Target, a cyclic-phosphate processing Receiver domain-containing protein from the Parcubacteria group: MKIFLDDQAWGDVREARVPRGWRVAVNFAEFKALIEESYETGDKVEAISFDNDLGEGSGELIEGVEIMKWLSERYPEIFRPEVEITVHSENVEAKRNMLGKIKFWQERVDELIAAKDRPDPWNELKVK
Binder, the starting design: SEEELRELKEVLKEIILDRFRSFTDKGLEEFREAVEKIVKEYLEKIEKAKSVKEALKAIMDFRNQIRKLGEYIKEVREAEEQ

Let me begin with the site. On the target it was built mostly from helices, running from Val65 to Glu73 and from Gly100 to Leu125, with loop residues such as Asp117, Asp120 and Lys128 at its edges. Phe104, Trp105, Leu112 and Trp122 offered nonpolar surface; Lys69, Lys101, Glu73 and Asp117 supplied charge. The binder, 82 residues long, met it with helices 1 and 3. In helix 1, Leu8 packed on Phe104 and Trp105, while Glu3 and Glu7 formed salt bridges with Lys101. In helix 3, Ile66 covered Pro121 and Trp122, and Arg63 paired with Asp117. Structures and binding changes alike were predicted by computer, and no measurement has confirmed them.

The first mutant was L8M, in helix 1. Computed binding stayed level, so the starting design remained the best design so far. Leu8 had packed on Phe104 and Trp105; Met8 kept both and also reached Arg108 and Leu112, while the binder's Glu7 lost Val65. Both side chains are sizeable and nonpolar, which may be why the exchange was neutral.

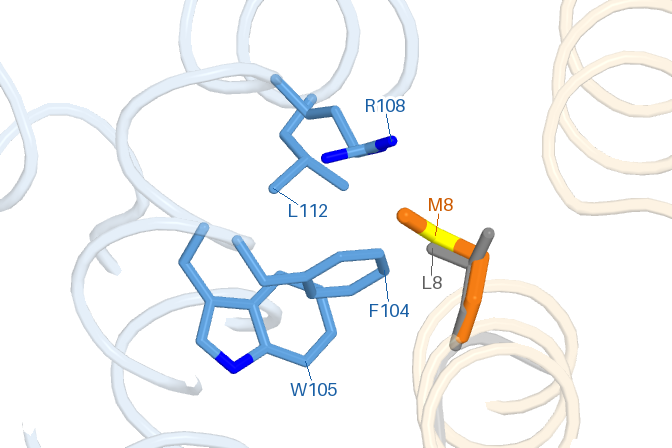
L8M, with the old side chain in gray, the new one in orange and target residues Phe104, Trp105, Arg108 and Leu112 in blue. In every panel, a dashed line is a polar contact in that particular model; only those that persist from model to model count as bonds in the text.

Next came K26Y + L56F, one substitution near the end of helix 1 and one in helix 3. The predicted effect was positive, and both were carried forward. Lys26 had packed on Trp122, Asn123 and Leu125 and hydrogen-bonded to the backbone of the last two. Tyr26 kept the packing on Trp122 and Asn123 and hydrogen-bonded to Asn123. Leu56 had touched only Glu111; Phe56 added Arg108 and Leu112. Greater aromatic surface probably helped, though the pair can't be split.

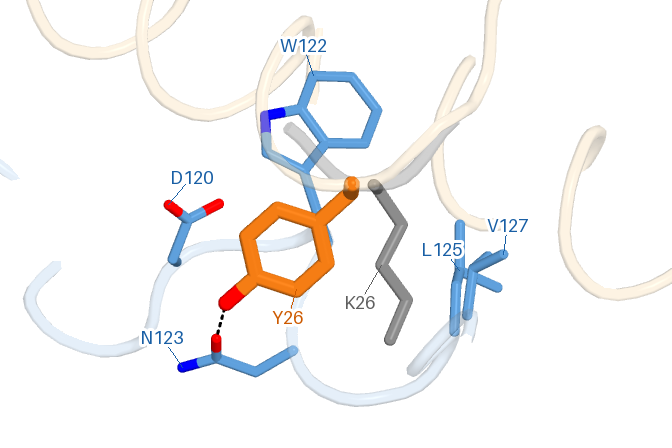
K26Y, shown with target residues Asp120, Trp122, Asn123, Leu125 and Val127.

On that new background, L28Y altered the loop after helix 1. It was predicted to leave binding about where it was, and wasn't kept. Leu28 had packed on the target's Trp122 and Leu125. Tyr28 held Leu125, gave up Trp122, and hydrogen-bonded to the backbone of Lys126. Perhaps the new polar contact offset the lost packing.

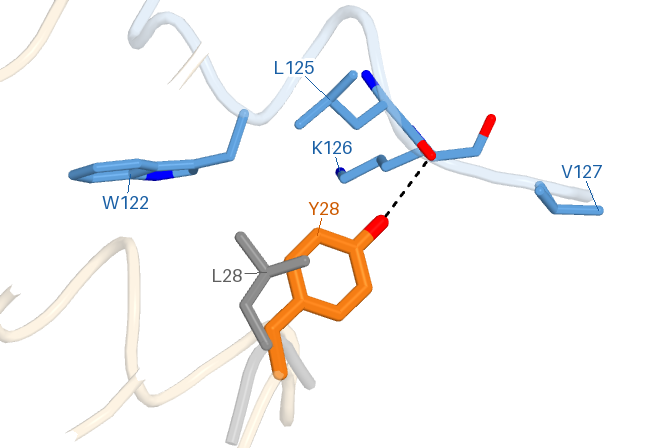
L28Y, shown with target residues Trp122, Leu125, Lys126 and Val127.

Position 8 returned with L8V. Computed binding went down, and the substitution was dropped. Val8 still touched Phe104 and Trp105, just as Leu8 had, so the list of partners doesn't account for the drop. Valine is smaller, though, and probably covered less of that nonpolar surface.

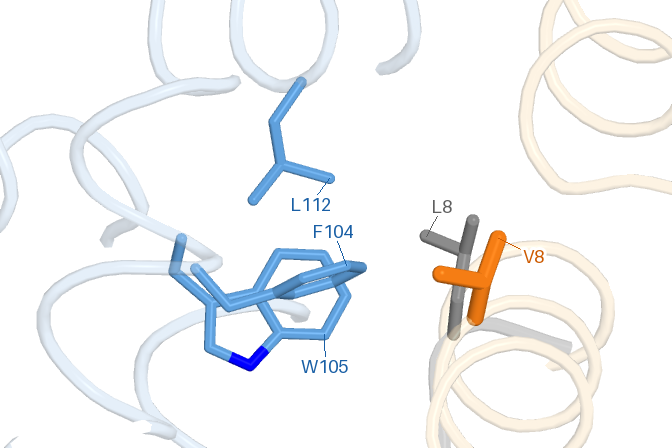
L8V, shown with target residues Phe104, Trp105 and Leu112.

Then L28R, back in the loop. Again there was no real predicted change, and Leu28 stayed. Arg28 made no lasting contact with the target, whereas Leu28 had packed on Trp122 and Leu125. Nearby, the binder's Ser22 lost its hydrogen bond to Asp120, and Tyr26 lost Asn123. The contacts alone don't say why binding held up; one inference is that this position contributed little.

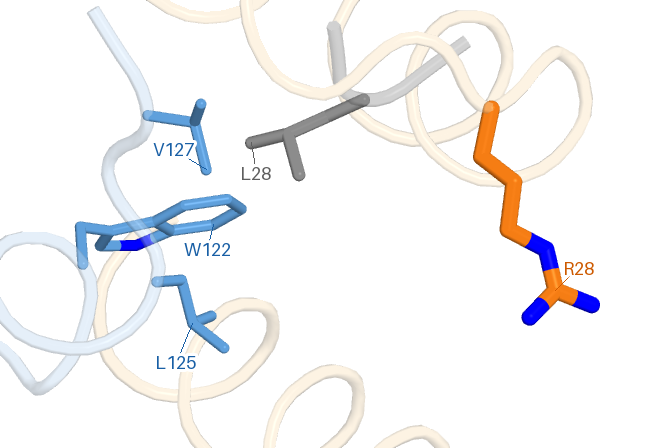
L28R, shown with target residues Trp122, Leu125 and Val127.

V11H + I66E changed helix 1 and helix 3 together. This mutant was predicted to diminish binding greatly, and it was rejected. Val11 had packed on Lys69, Ser72, Glu73 and Trp105; His11 kept only Glu73. Ile66 had covered Pro121 and Trp122; Glu66 kept only Pro121. Putting polar side chains where nonpolar ones had packed is a likely cause, but the blame can't be divided.

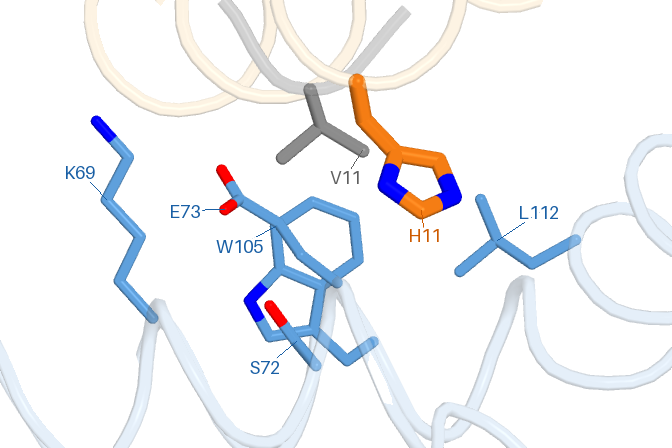
V11H, shown with target residues Lys69, Ser72, Glu73, Trp105 and Leu112.

F56W, in helix 3, was tested alone. The predicted effect was strongly negative, and Phe56 stayed. Trp56 touched the same Arg108, Glu111 and Leu112 as Phe56. Elsewhere the binder's Glu10 lost its salt bridge with Lys69, and Val52 lost Phe104. Tryptophan is larger than phenylalanine, so it may have been too bulky here.

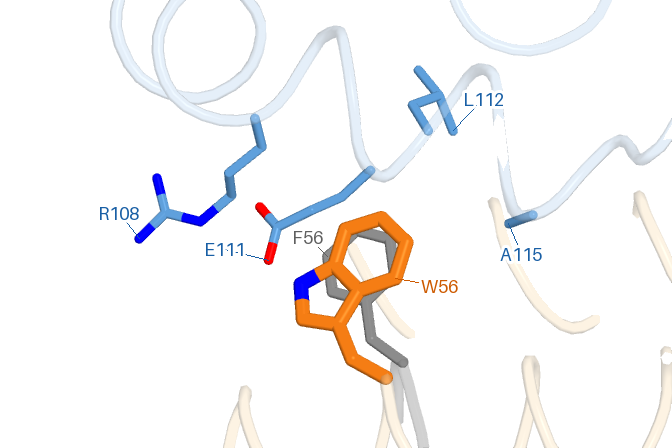
F56W, shown with target residues Arg108, Glu111, Leu112 and Ala115.

Y26Q + V52E paired a helix 1 position with one in helix 3. Computed binding fell sharply, and neither substitution was kept. Tyr26 had packed on Trp122 and hydrogen-bonded to Asn123; Val52 had packed on Phe104. The mutant's own placement was too uncertain to read new contacts from. Losing an aromatic ring and a nonpolar side chain fits the result, without showing which mattered more.

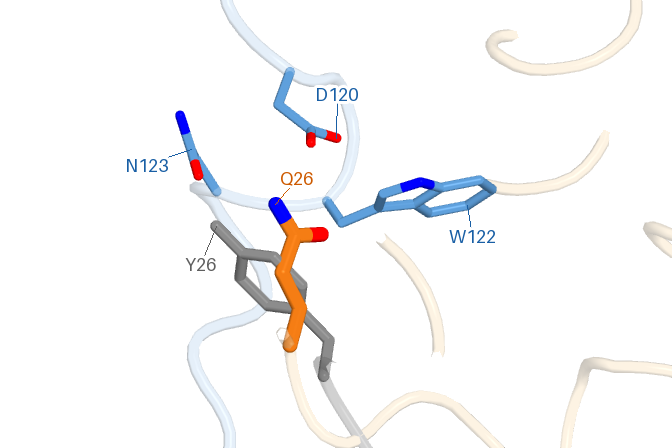
Y26Q, laid onto the earlier design's pose, with target residues Asp120, Trp122 and Asn123.

I15K + R67K brought lysine into helices 1 and 3. The pair was predicted to weaken binding, and was set aside. Ile15 had made only slight contact with Glu73 and Ala115; Lys15 packed on Ala115 and hydrogen-bonded to the backbone of Glu73. Arg67 had formed a salt bridge with Asp117, but Lys67 sat near the target's Arg118 instead. That swap of attraction for repulsion may explain some of the loss.

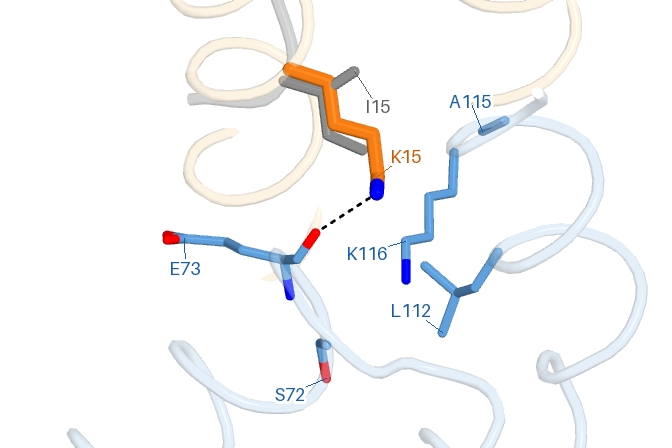
I15K, shown with target residues Ser72, Glu73, Leu112, Ala115 and Lys116.

E7D shortened an acidic side chain early in helix 1. Computed binding went up, and Asp7 joined the best design so far. Glu7 had packed on Val65 and Lys69 and paired with Lys101. Asp7 packed on Lys69 and Trp105, and its salt bridge was now with Lys69. The negative charge still had a basic partner, and the shorter side chain may simply have suited the spot better.

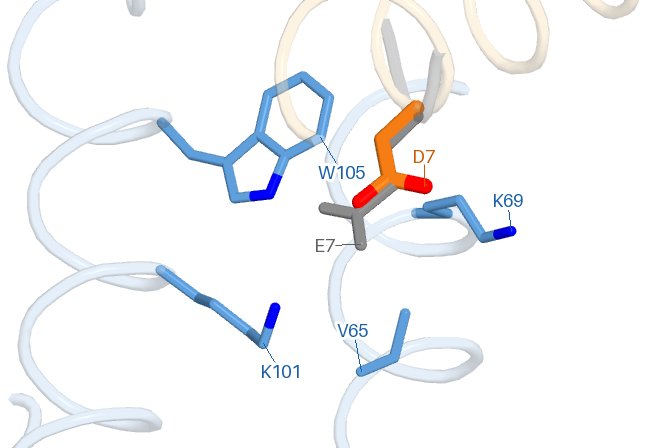
E7D, shown with target residues Val65, Lys69, Lys101 and Trp105.

E14P placed a proline within helix 1. It was predicted to diminish binding, and Glu14 was retained. Both side chains packed on the target's Glu73, but the binder's Leu8 lost Phe104 and Arg19 lost Trp122. Proline disfavors the interior of a helix, so a disturbed helix 1 is a reasonable inference.

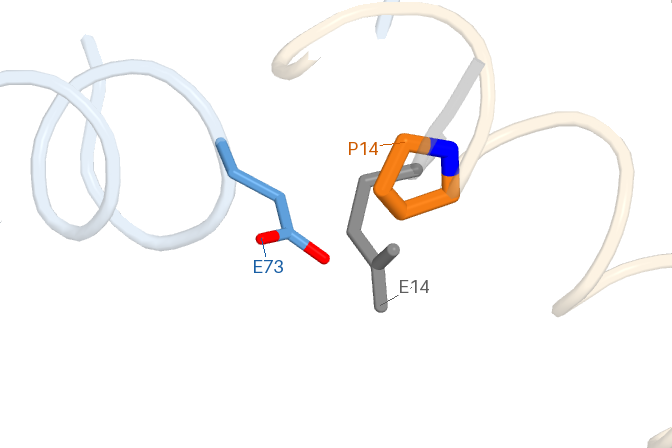
E14P, shown with target residue Glu73.

E14D + F23A changed two helix 1 positions. The predicted effect was negative, and the mutant went no further. Asp14 packed on Glu73 as Glu14 had, and Ala23 still touched Trp122 as Phe23 had. Alanine offers that tryptophan far less surface, which may have contributed, but the two substitutions weren't tested apart.

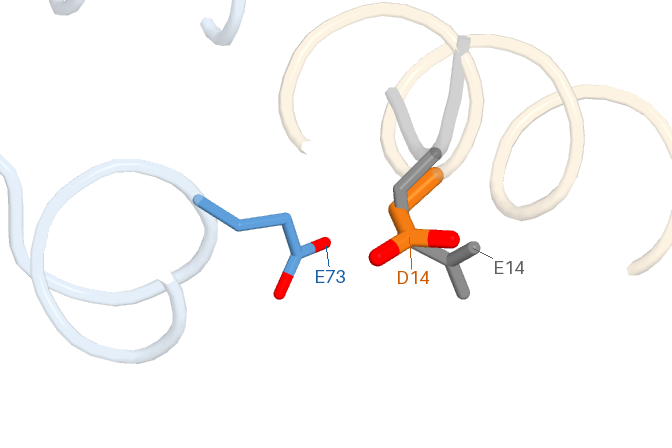
E14D, shown with target residue Glu73.

I59L swapped one nonpolar side chain for another in helix 3. Even so, computed binding went down, and Ile59 stayed. Both residues packed on Ala115. The visible losses lay elsewhere: the binder's Arg19 no longer hydrogen-bonded to the backbone of Lys116 and Asp117, and Met60 lost Ala114. The two side chains are equal in size, so their different branching may have mattered.

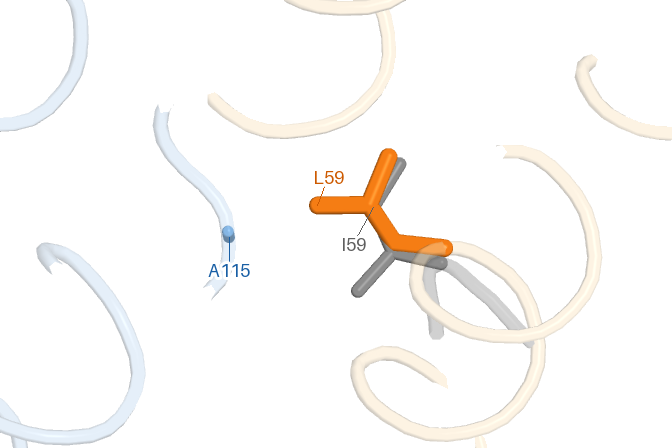
I59L, shown with target residue Ala115.

I66V, also in helix 3, was another nonpolar swap. Here the prediction barely moved, and Ile66 was kept. Val66 packed on Pro121 and Trp122 just as Ile66 had. Staying nonpolar was probably enough for this patch.

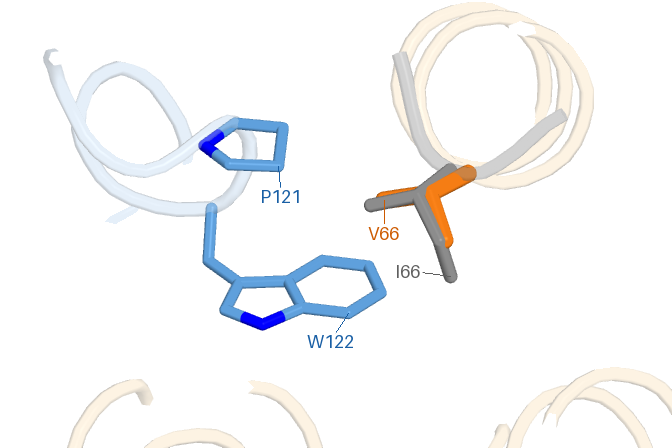
I66V, shown with target residues Pro121 and Trp122.

F23L + F56H replaced two phenylalanines, one in each binding helix. Computed binding dropped a long way, and both phenylalanines remained. Leu23 still packed on Trp122. His56 kept Glu111 but lost Arg108 and Leu112, which Phe56 had also covered. Histidine is the more polar ring, a plausible part of the problem, though the pairing leaves each share unknown.

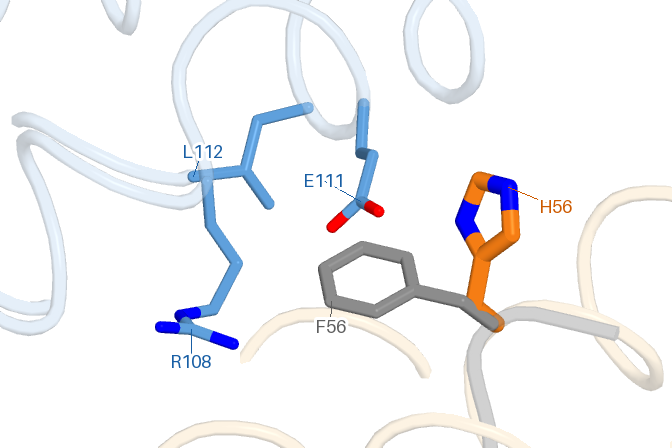
F56H, shown with target residues Arg108, Glu111 and Leu112.

F56Y + R67H made two changes in helix 3. The mutant was predicted to bind much more weakly, and was discarded. Tyr56 touched only Glu111, without the Arg108 and Leu112 contacts of Phe56. His67 replaced Arg67's salt bridge to Asp117 with a hydrogen bond and packed on Pro121. Weaker charge pairing and lost packing could each have contributed.

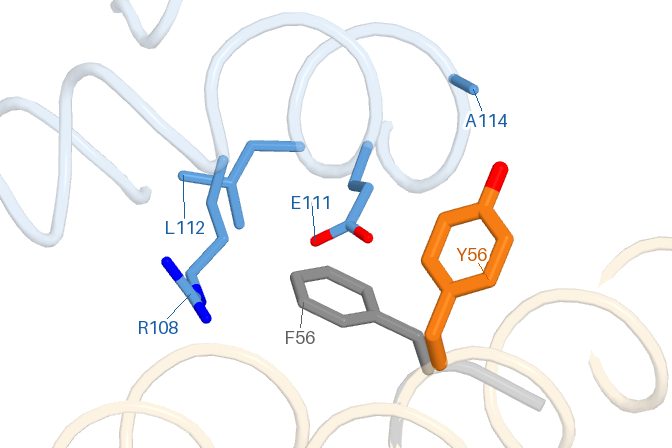
F56Y, shown with target residues Arg108, Glu111, Leu112 and Ala114.

G70R put a long, charged side chain into helix 3. It was predicted to boost binding, and Arg70 was carried forward. Gly70 had only grazed Pro121 and Leu125. Arg70 packed on both and on Glu124, with which it also formed a salt bridge. That added attraction is the likeliest reason for the gain.

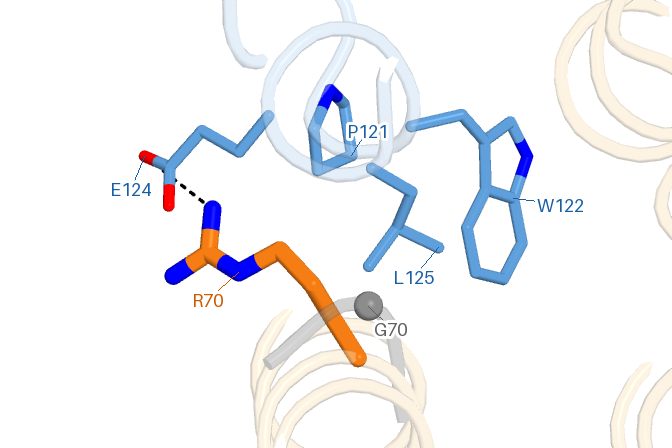
G70R, shown with target residues Pro121, Trp122, Glu124 and Leu125.

R70K kept the positive charge at that position. Predicted binding was essentially unchanged, so Arg70 stayed. Lys70 preserved the salt bridge with Glu124 and the packing on Pro121 and Leu125, and added Trp122. Either basic side chain seemed able to serve.

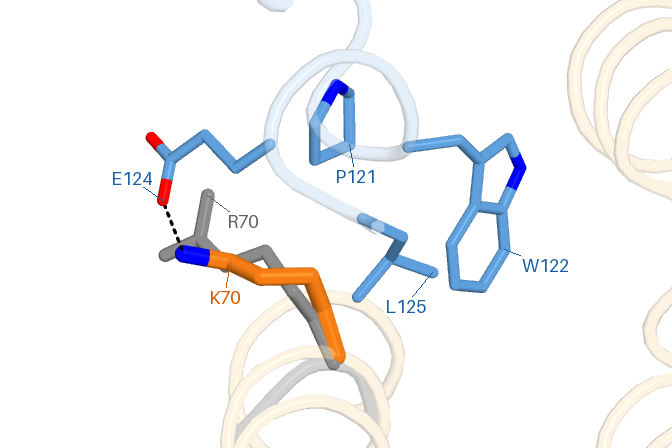
R70K, shown with target residues Pro121, Trp122, Glu124 and Leu125.

That leaves the design carrying E7D + K26Y + L56F + G70R as the best overall, with predicted binding far stronger than the starting design's.

The best design: SEEELRDLKEVLKEIILDRFRSFTDYGLEEFREAVEKIVKEYLEKIEKAKSVKEAFKAIMDFRNQIRKLREYIKEVREAEEQ

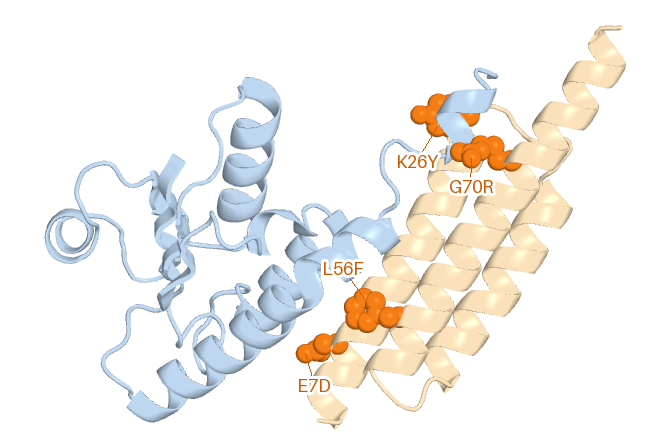
The whole complex, target in pale blue and binder in pale orange, with the side chains that differ from the start as orange spheres.

So what did this target want? The predictions favored a nonpolar core along helices 1 and 3. Position 8, facing Phe104 and Trp105, suited leucine or methionine better than valine. Position 56, near Arg108 and Leu112, favored phenylalanine: tryptophan failed alone, while tyrosine and histidine failed only in pairs. Position 59 favored isoleucine over leucine, and position 66 accepted isoleucine or valine against Pro121 and Trp122. Tyrosine at 26 looked promising beside Trp122 and Asn123, but its evidence came from paired substitutions, as did the case for keeping Val11, Phe23 and Val52.

Charge worked best opposite its complement. Aspartate at 7 was favored near Lys69, and arginine or lysine at 70 near Glu124. Arg67, opposite Asp117, seemed worth keeping, though its replacements were never tested alone. The loop at 28 was forgiving. The predictions advised against proline at 14, and more tentatively against polar or charged side chains in the nonpolar core.